The target was a DUF4160 domain-containing protein from a Chloroflexota bacterium. Its binding site combined a strand near the N terminus with a helix near the C terminus and the adjoining loops.

Target sequence: MPVVLRTRGYVFRFRAIDRSEPPHVHVNGNGGSAKVWLRPVRVAQQRGYSGRRIEEIRRIVQAHSADFEAAWFSFFAR

The binder was a nanobody of 114 residues, numbered here sequentially rather than by an antibody scheme.

Starting sequence: QVQLVETGGGLVQPGGSLRLSCTASGFTFDVFFMTWYRQAPGKQRELVAVINTETDRTNYTDSVRGRFTISRDNTKNMVYLQMNSLKPEDTAVYYCNVIPSGSWGQGTQVTVSS

Structure prediction before any mutation:
Amino acid sequence: MPVVLRTRGYVFRFRAIDRSEPPHVHVNGNGGSAKVWLRPVRVAQQRGYSGRRIEEIRRIVQAHSADFEAAWFSFFAR
Amino acid sequence: QVQLVETGGGLVQPGGSLRLSCTASGFTFDVFFMTWYRQAPGKQRELVAVINTETDRTNYTDSVRGRFTISRDNTKNMVYLQMNSLKPEDTAVYYCNVIPSGSWGQGTQVTVSS
């Protein structure tokens, strides 16, 4: 279950079970959790985050979207 | 301030080989993957190869699988791309990076021409 970014109290990672889904990243930390699609960047689900936290997460994922797609490629291609 | 320096490019005939090197320095964060990208004239930069820094597992885009090998030196901040059986379509500027990404370096030109 590779971690691809740690920043601002958040941890961004993939789950092996998600292989058949469209590219996305899981977020934990700062009292909540979220699932964020990468194509395009969109918060799919979340729990425990304020609207301000969700917008912060969306901006982080958008800023790192190429990295997250490359990491998805590394983890799930084959 | 992350710095990425690519070397090893050149002019080679189809079927030839080149070994690219990348020195990565200046990290203030954890590096989880090291990568090679390439950009041909008029095209978007595309991922070529990636290596997981914890497990050394690798992956490649289909067009280079079986011909290119990414590796790294565990004792140095270096990543390599061994390119064998080069084709004209491999002509591009090659860039290394890390995940989370640093600023792009200048890249190294690879030209495959008869």
């Amino acid at each position: 279950m590779p971690v691809v970014l740690r920043t601002r109290g958040y941890v961004f990672r993939f789950r092996a079970i998600d292989r058949s889904e469209p590219p996305h990243v899981h977020v934990n930390g700062n009292g909540g959790s979220a699932k964020v699609w990468l194509r395009p960047v969109r918060v799919a689900q979340q729990r425990g985050y304020s609207g301000r936290r969700i917008e912060e997460i969306r901006r982080i994922v958008q800023a790192h979207s190429a990295d997250f797609e490359a990491a998805w490629f590394s983890f799930f291609a084959r | 301030q992350v710095q990425l320096v690519e070397t090893g490019g050149g002019l080679v005939q189809p079927g030839g080989s080149l070994r690219l090197s990348c020195t990565a320095s200046g990290f203030t964060f954890d590096v989880f993957f090291m990568t090679w990208y390439r950009q041909a004239p008029g095209k978007q930069r595309e991922l070529v190869a990636v290596i997981n820094t914890e497990t050394d597992r690798t992956n490649y885009t289909d067009s280079v699988r079986g011909r290119f090998t990414i590796s790294r030196d565990n004792t140095k901040n270096m990543v390599y791309l061994q390119m064998n059986s080069l084709k004209p379509e491999d002509t591009a500027v090659y860039y290394c990076n890390v995940i989370p990404s640093g600023s792009w370096g200048q890249g190294t030109q690879v030209t495959v021409s008869s």

All structures and changes in binding described here were computed, not measured.

At the start, binder F32 lay against target V3, V4 and L5, and binder P100 against L5. Binder F33 spanned strand and helix, touching target V4, A71 and S74, while binder L47, V50, N59, I99 and S101 lined the helix. Each step made one or more swaps in the incumbent, the best design so far.

## Step 1: positions 32, 33 and 100

Carrying F to Y at position 32, F to R at position 33 and P to G at position 100, the modelled complex appeared less stable than the starting one. All three original side chains had made nonpolar contacts with the target's strand, and the variant could not be placed reliably. Loss of hydrophobic packing was a plausible cause, though no single swap could be blamed.

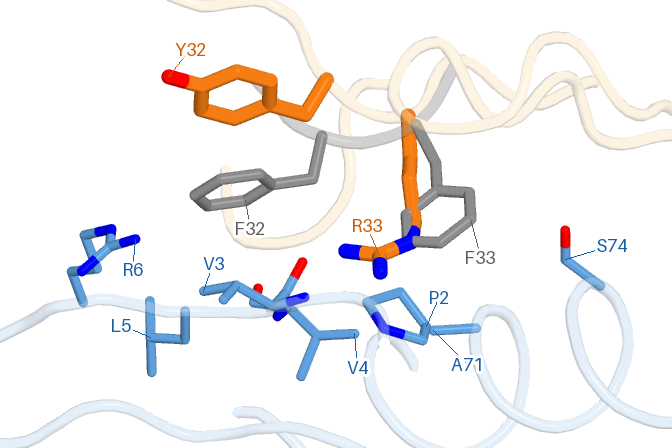
F to R at position 33 and F to Y at position 32, overlaid on the earlier pose, with old side chains gray, new ones orange and target residues, including V4, L5 and A71, blue. Dashes in these pictures mark polar contacts in a single prediction; the discussion ignores those that don't recur across predictions.

## Step 2: position 99

I to K at position 99 in the binder was expected to lower affinity. Binder I99 had rested against target D67, A70 and A71, whereas the lysine variant had no dependable pose. Any attraction to D67 may have been outweighed by the cost of burying a charge beside two alanines. The starting design remained the incumbent.

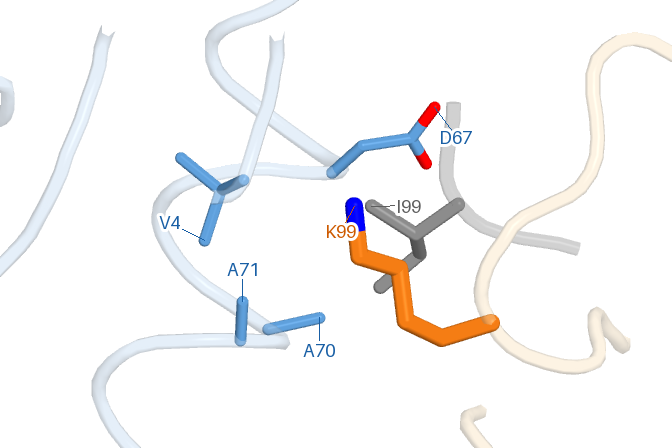
I to K at position 99, beside target V4, D67, A70 and A71.

## Step 3: positions 32 and 52

Together, F to N at position 32 and N to A at position 52 were predicted to favor binding. In place of the ring's packing along the strand, binder N32 touched target P2 and hydrogen-bonded to the backbone of V3. Binder A52 met target F75, where N52 had lacked a steady partner.

The binder also shifted. Its F33 left target S74 and gained P2, F14 and F75, while its L47 and V50 lost target F73. The more hydrophobic surroundings of F33 may have mattered as much as either new side chain. Both swaps were carried forward.

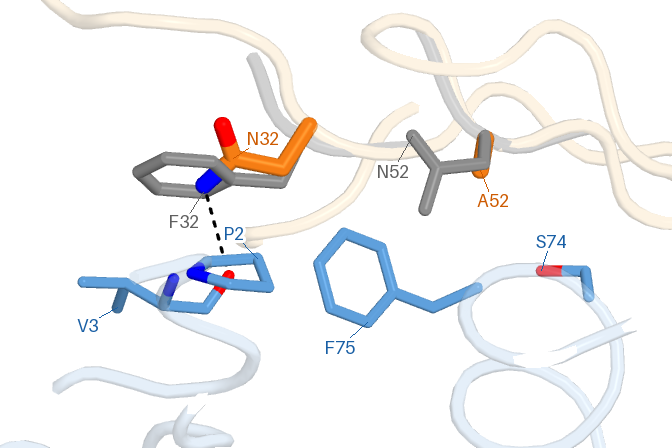
F to N at position 32 and N to A at position 52, near target P2, V3 and F75, with the old binder overlaid on the new pose.

## Step 4: positions 31, 57 and 99

Our model estimated that V to I at position 31, R to G at position 57 and I to L at position 99 together boosted binding greatly. Binder R57 had contacted target A77 and R78, with a hydrogen bond to the A77 backbone, but had also sat near the positive charge of target R19. G57 only grazed target S74 and A77, and binder T55 now reached target F75.

Position 31 had no steady contact in either form, and binder L99 brushed target V4 and A71 where I99 had leaned on V4. Relief of repulsion and crowding at 57 was a reasonable inference, although that swap was not isolated. All three entered the incumbent.

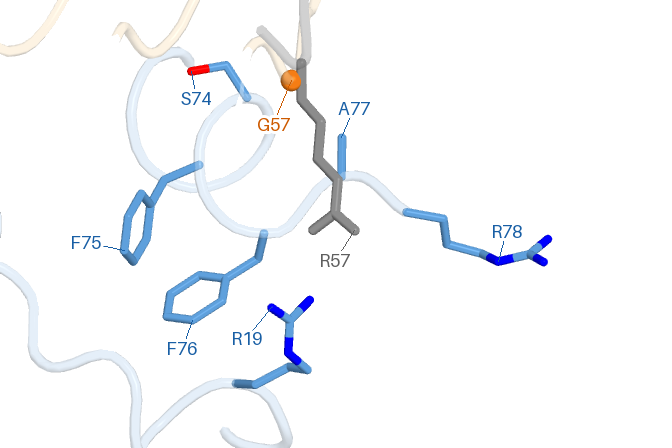
R to G at position 57, with target R19, F75, A77 and R78.

## Step 5: position 33

A single CDR1 swap, F to I at position 33, was predicted to weaken binding sharply. The ring had touched target P2, V4, F14, A71 and F75, and isoleucine kept only A71. Binder N59 also lost target F73 and S74, and a new salt bridge from binder D30 to target R6 did not compensate. The pocket apparently needed an aromatic ring's reach as well as its hydrophobicity.

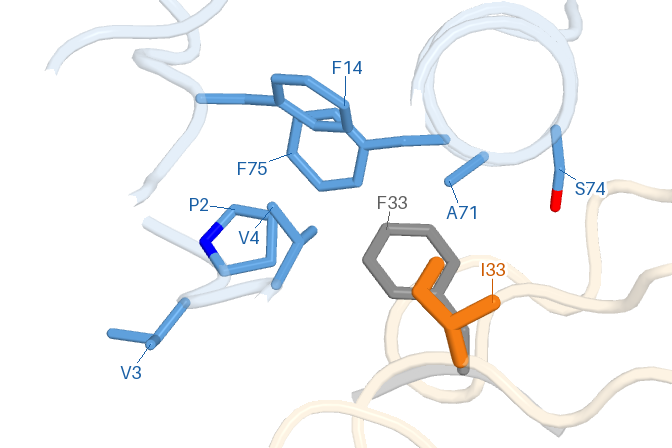
F to I at position 33, among target P2, V4, F14, A71 and F75.

## Step 6: positions 29 and 57

With F to G at position 29 and G to V at position 57, the computed complex appeared far less stable than the incumbent. Position 29 had no lasting contact before or after. Binder V57 settled against target A77, but binder A52 and T55 lost target F75, and binder N59 lost target S74. The branched side chain may have propped CDR2 away from the helix, though an effect of G29 could not be excluded.

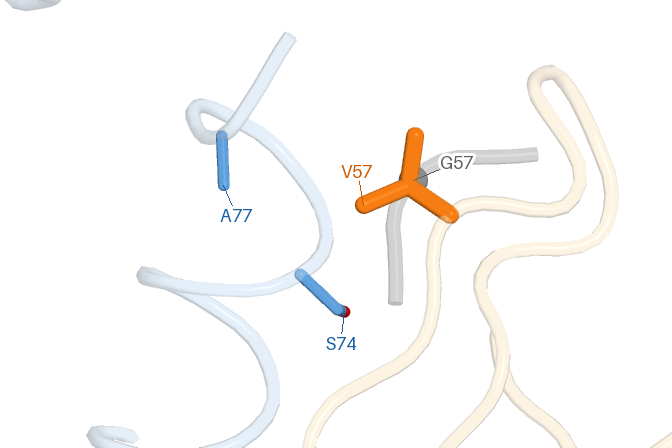
G to V at position 57, beside target S74 and A77.

## Step 7: positions 54 and 99

E to G at position 54 and L to R at position 99 were expected to lower affinity substantially. The binder adopted a different pose, in which G54 lacked the contact that E54 had made with target F75. Binder R99 only skimmed target D67, replacing light contacts with V4 and A71. This echoed the earlier lysine at 99, but the loss at 54 could also have contributed.

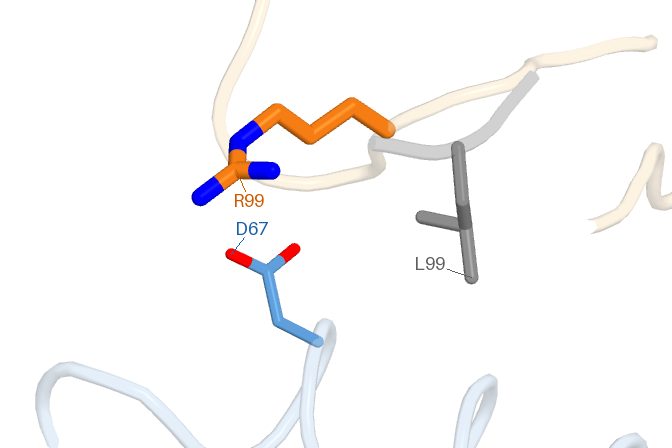
L to R at position 99, near target D67, with the old binder overlaid on the new pose.

## Step 8: position 57

G to N at position 57, within CDR2, was predicted to disfavor binding strongly. Asparagine made fuller contact with target S74 and A77 than glycine had, adding a hydrogen bond to the A77 backbone, yet binder A52 lost target F75. This lone swap showed that a residue could gain contacts while the design suffered. Glycine's small size or backbone freedom probably helped the loop sit against F75.

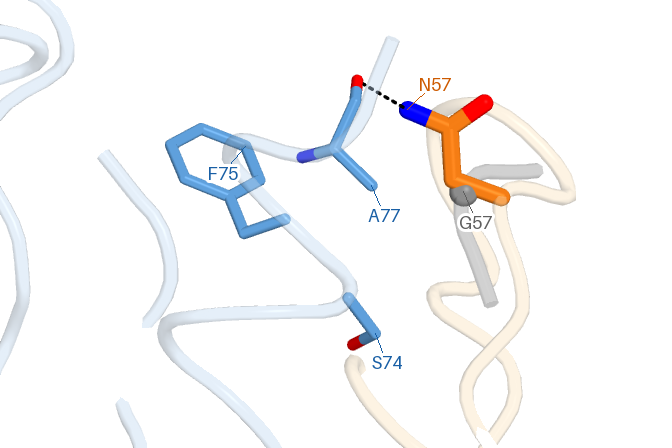
G to N at position 57, with target S74, F75 and A77.

## Step 9: position 51

Our model estimated that I to F at position 51 left binding about the same. Either residue made only glancing contact with target S74, which suggested that this side chain had little part in the interface. Binder T55 gained a hydrogen bond to the backbone of target F75 without evident benefit, and the incumbent kept I51.

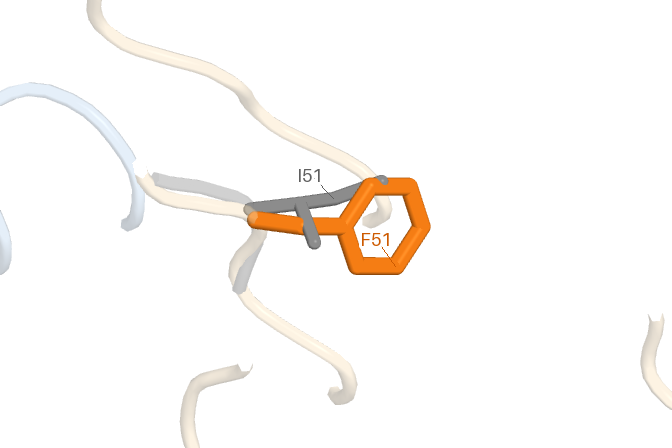
I to F at position 51, with no target residue near enough to be drawn.

## Step 10: positions 29, 32 and 100

Three loop swaps, F to G at position 29, N to T at position 32 and P to L at position 100, were predicted to leave binding much as it was. Position 29 still had no steady partner. Binder T32, small and polar like asparagine, preserved the contact with target P2 and the hydrogen bond to V3.

Binder L100 kept target L5 but traded V3 and V4 for H64 and D67. Binder L99 gained target D67, while binder F33 lost target V4. Gains on the helix may have balanced losses on the strand. None of the swaps was kept.

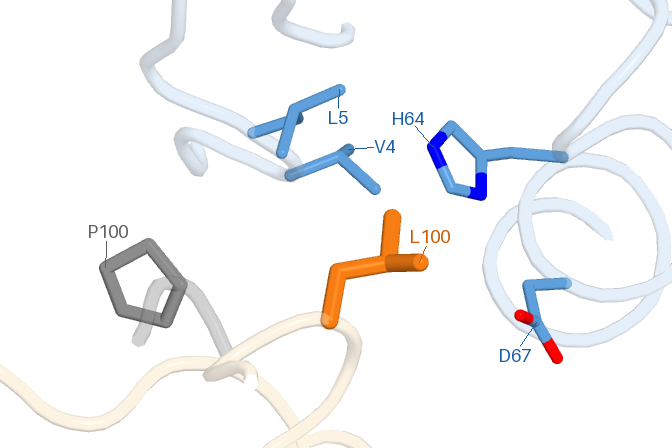
P to L at position 100, near target V4, L5, H64 and D67, with the old binder overlaid on the new pose.

## Step 11: positions 29 and 33

Carrying F to L at both positions 29 and 33, the modelled complex appeared much less stable than the incumbent. No trustworthy bound arrangement emerged. Binder F29 had made no steady contact, whereas F33 had filled the pocket around target F14 and F75, so the loss of the ring at 33 was the likelier cause.

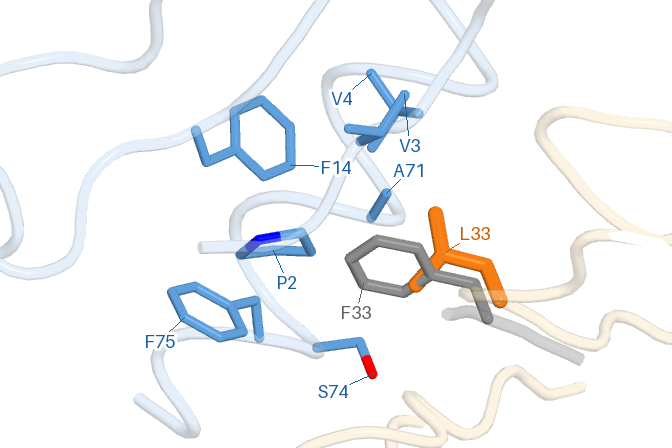
F to L at position 33, among target P2, V4, F14, A71 and F75.

## Step 12: positions 31, 55 and 102

I to V at position 31, T to S at position 55 and G to S at position 102 were expected to lower affinity. Positions 31 and 102 did not engage the target consistently in either design. Binder T55 had pressed on target F75, but S55 only brushed S74 and F75, and binder A52 lost F75 too. Threonine's methyl group may have supported this patch. The salt bridge from binder D30 to target R6 appeared again, but the incumbent stood.

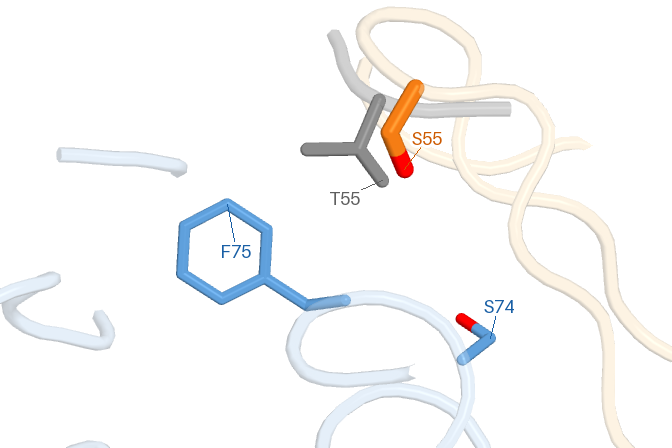
T to S at position 55, beside target S74 and F75.

## Step 13: position 29

F to D at position 29, within CDR1, was predicted to favor binding. Neither residue held a steady target contact, but neighboring binder D30 gained a salt bridge with target R6. Aspartate may have adjusted the loop or made it more attractive to that arginine. The bridge had also formed in poorer variants, but this time no packing was lost. D29 joined the incumbent.

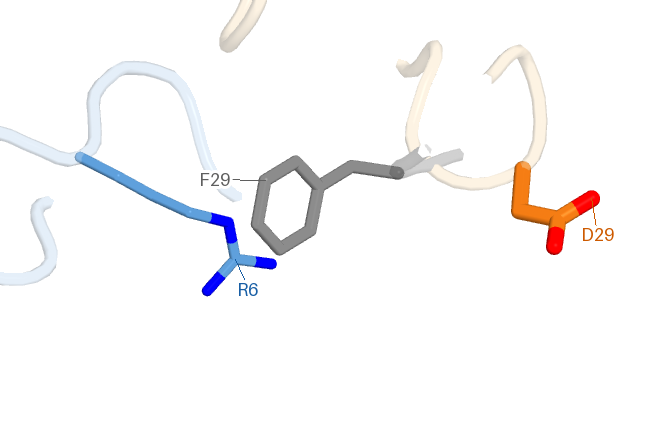
F to D at position 29, with target R6.

## Step 14: positions 32, 57 and 100

Our model estimated that N to F at position 32, G to M at position 57 and P to G at position 100 diminished binding severely. In a shifted pose, binder F32 lay along target V3 to R6 without the backbone hydrogen bond, and binder M57 reached target M1 and F75. Binder G100 gave up the strand and scarcely met target D67.

New contacts formed, including a salt bridge from binder E54 to target R6, but binder Y37 lost target D67 and binder V50 lost target A70. Replacing G57 was a likely contributor, given step 8.

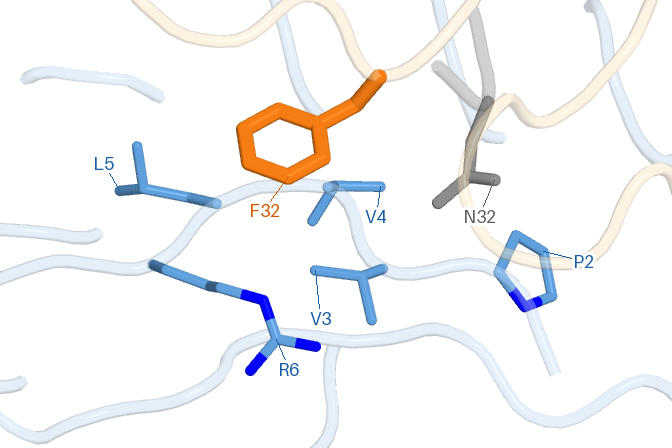
N to F at position 32, alongside target P2 to R6.

## Step 15: positions 32 and 51

A pair of swaps, N to R at position 32 and I to L at position 51, was predicted to weaken binding. Binder R32 still touched target P2 but lost the hydrogen bond to V3, while binder L51, like I51, just grazed target S74. Since position 51 had tolerated phenylalanine, suspicion fell on arginine, perhaps too long to bond with the nearby backbone.

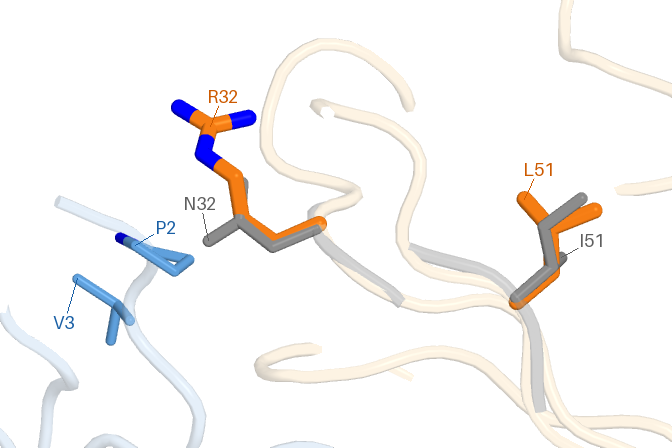
N to R at position 32 and I to L at position 51, with target P2 and V3.

## Step 16: positions 33, 54 and 99

With F to I at position 33, E to L at position 54 and L to I at position 99, the computed complex appeared far less stable than the incumbent. The old residues had occupied the target's pocket and touched its F75 and V4, respectively. The variant's placement was too uncertain to assign new contacts, but step 5 suggested that I33 alone could account for the decline.

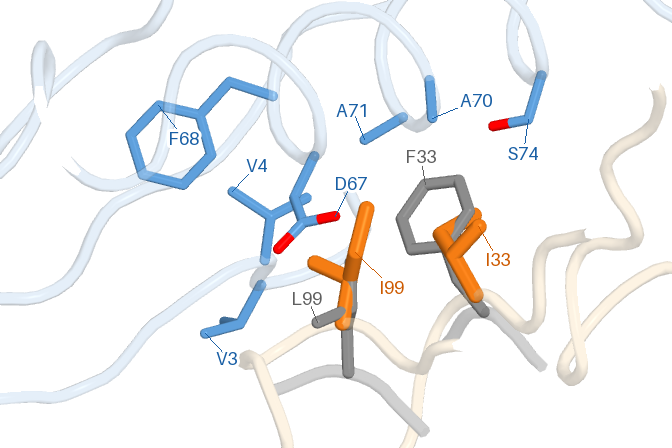
F to I at position 33 and L to I at position 99, near target V4, D67 and A71.

## Step 17: positions 32, 99 and 100

N to D at position 32, L to I at position 99 and P to G at position 100 were expected to leave affinity roughly intact. Binder D32 retained target P2 and the hydrogen bond to V3. Binder I99 met target D67 and F68 instead of V4, and G100 exchanged proline's strand packing for faint contact with target L5 and H64.

Binder D29 took over the salt bridge to target R6 from D30, binder F33 gained target V3, and binder E54 lost target F75. These changes seemed to cancel, and the incumbent was retained.

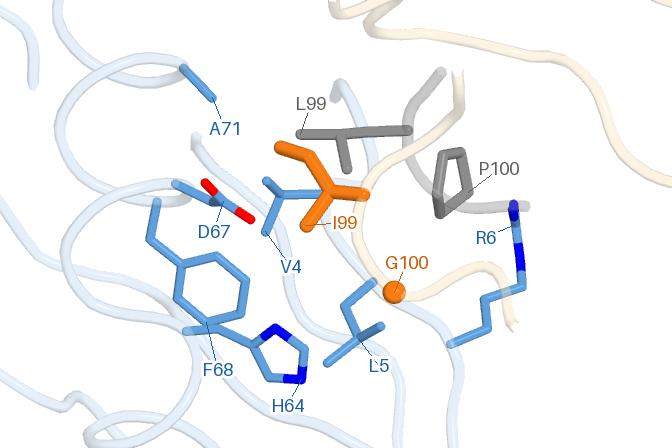
L to I at position 99 and P to G at position 100, with target V4, L5, H64, D67 and F68.

## Step 18: position 33

F to I at position 33, now in a binder carrying D29, was predicted to disfavor binding heavily. Once again, only target A71 remained of the ring's contacts. The salt bridge to target R6 passed from binder D30 to D29, but charge pairing at the edge evidently could not replace packing at the center.

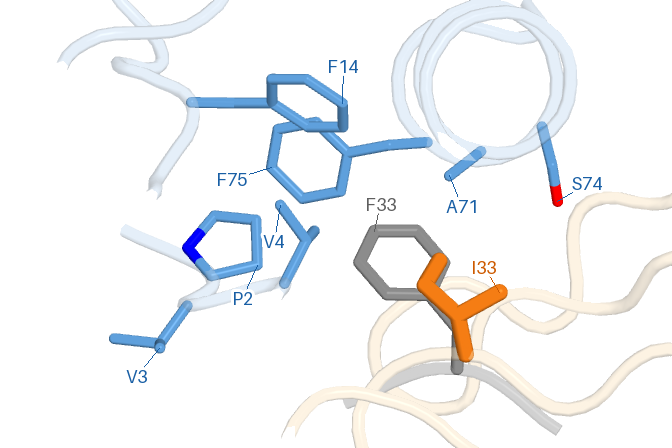
F to I at position 33, with target P2, V4, F14, A71 and F75.

## Step 19: positions 30 and 57

Our model estimated that D to E at position 30 and G to N at position 57 diminished binding greatly. Binder E30 preserved the salt bridge with target R6. Binder N57 rested on target A77, which glycine had only brushed, while binder A52, E54 and T55 all lost target F75. The resemblance to step 8 pointed to position 57, and neither swap was kept.

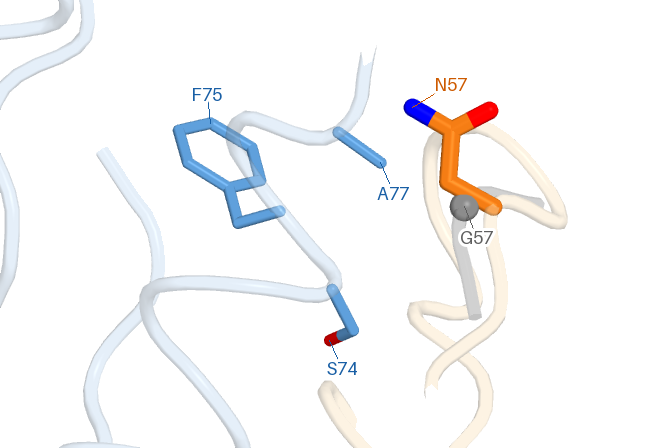
G to N at position 57, beside target S74, F75 and A77.

## The resulting design

The best design was the incumbent from step 13, predicted to bind far better than the start and modelled with a confident interface. It differed from the start in carrying D29, I31, N32, A52, G57 and L99.

Final sequence: QVQLVETGGGLVQPGGSLRLSCTASGFTDDINFMTWYRQAPGKQRELVAVIATETDGTNYTDSVRGRFTISRDNTKNMVYLQMNSLKPEDTAVYYCNVLPSGSWGQGTQVTVSS

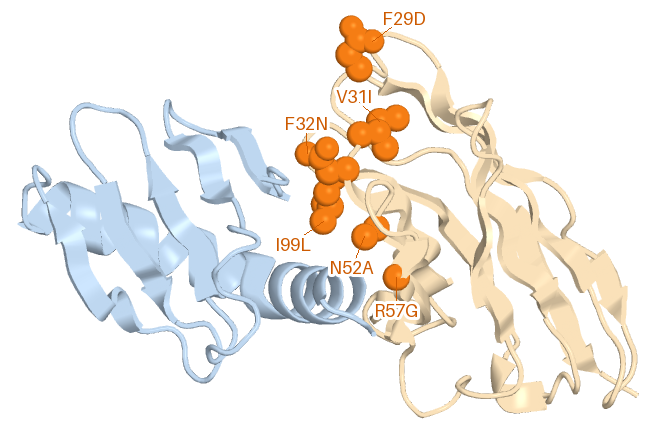
The whole final complex, with the target pale blue, the binder pale orange and side chains that differ from the start as orange spheres.

## What the target wanted

The predictions favored phenylalanine at binder position 33, reaching target P2, V4, F14, A71 and F75. Beside it, they favored a short polar residue at 32 that could hydrogen-bond to the backbone of target V3. Asparagine did so, as did threonine and aspartate in combined swaps. Aspartate was preferred to phenylalanine at 29, giving CDR1 a more acidic edge near target R6.

In CDR2, the favored arrangement placed binder A52, E54 and T55 against target F75, with glycine at 57 apparently allowing the close approach. Binder Y37, L47, V50 and N59 covered the helix, although no swap tested them. Nonpolar L99 and P100 of the binder covered the strand, and some combined swaps there were tolerated.

The predictions argued most directly against replacing binder F33, even with another hydrophobic residue, adding a side chain at 57, or placing a positive charge at 99. With less certainty, because those swaps came with others, they also disfavored a bulky residue at 32 and trimming T55 to serine.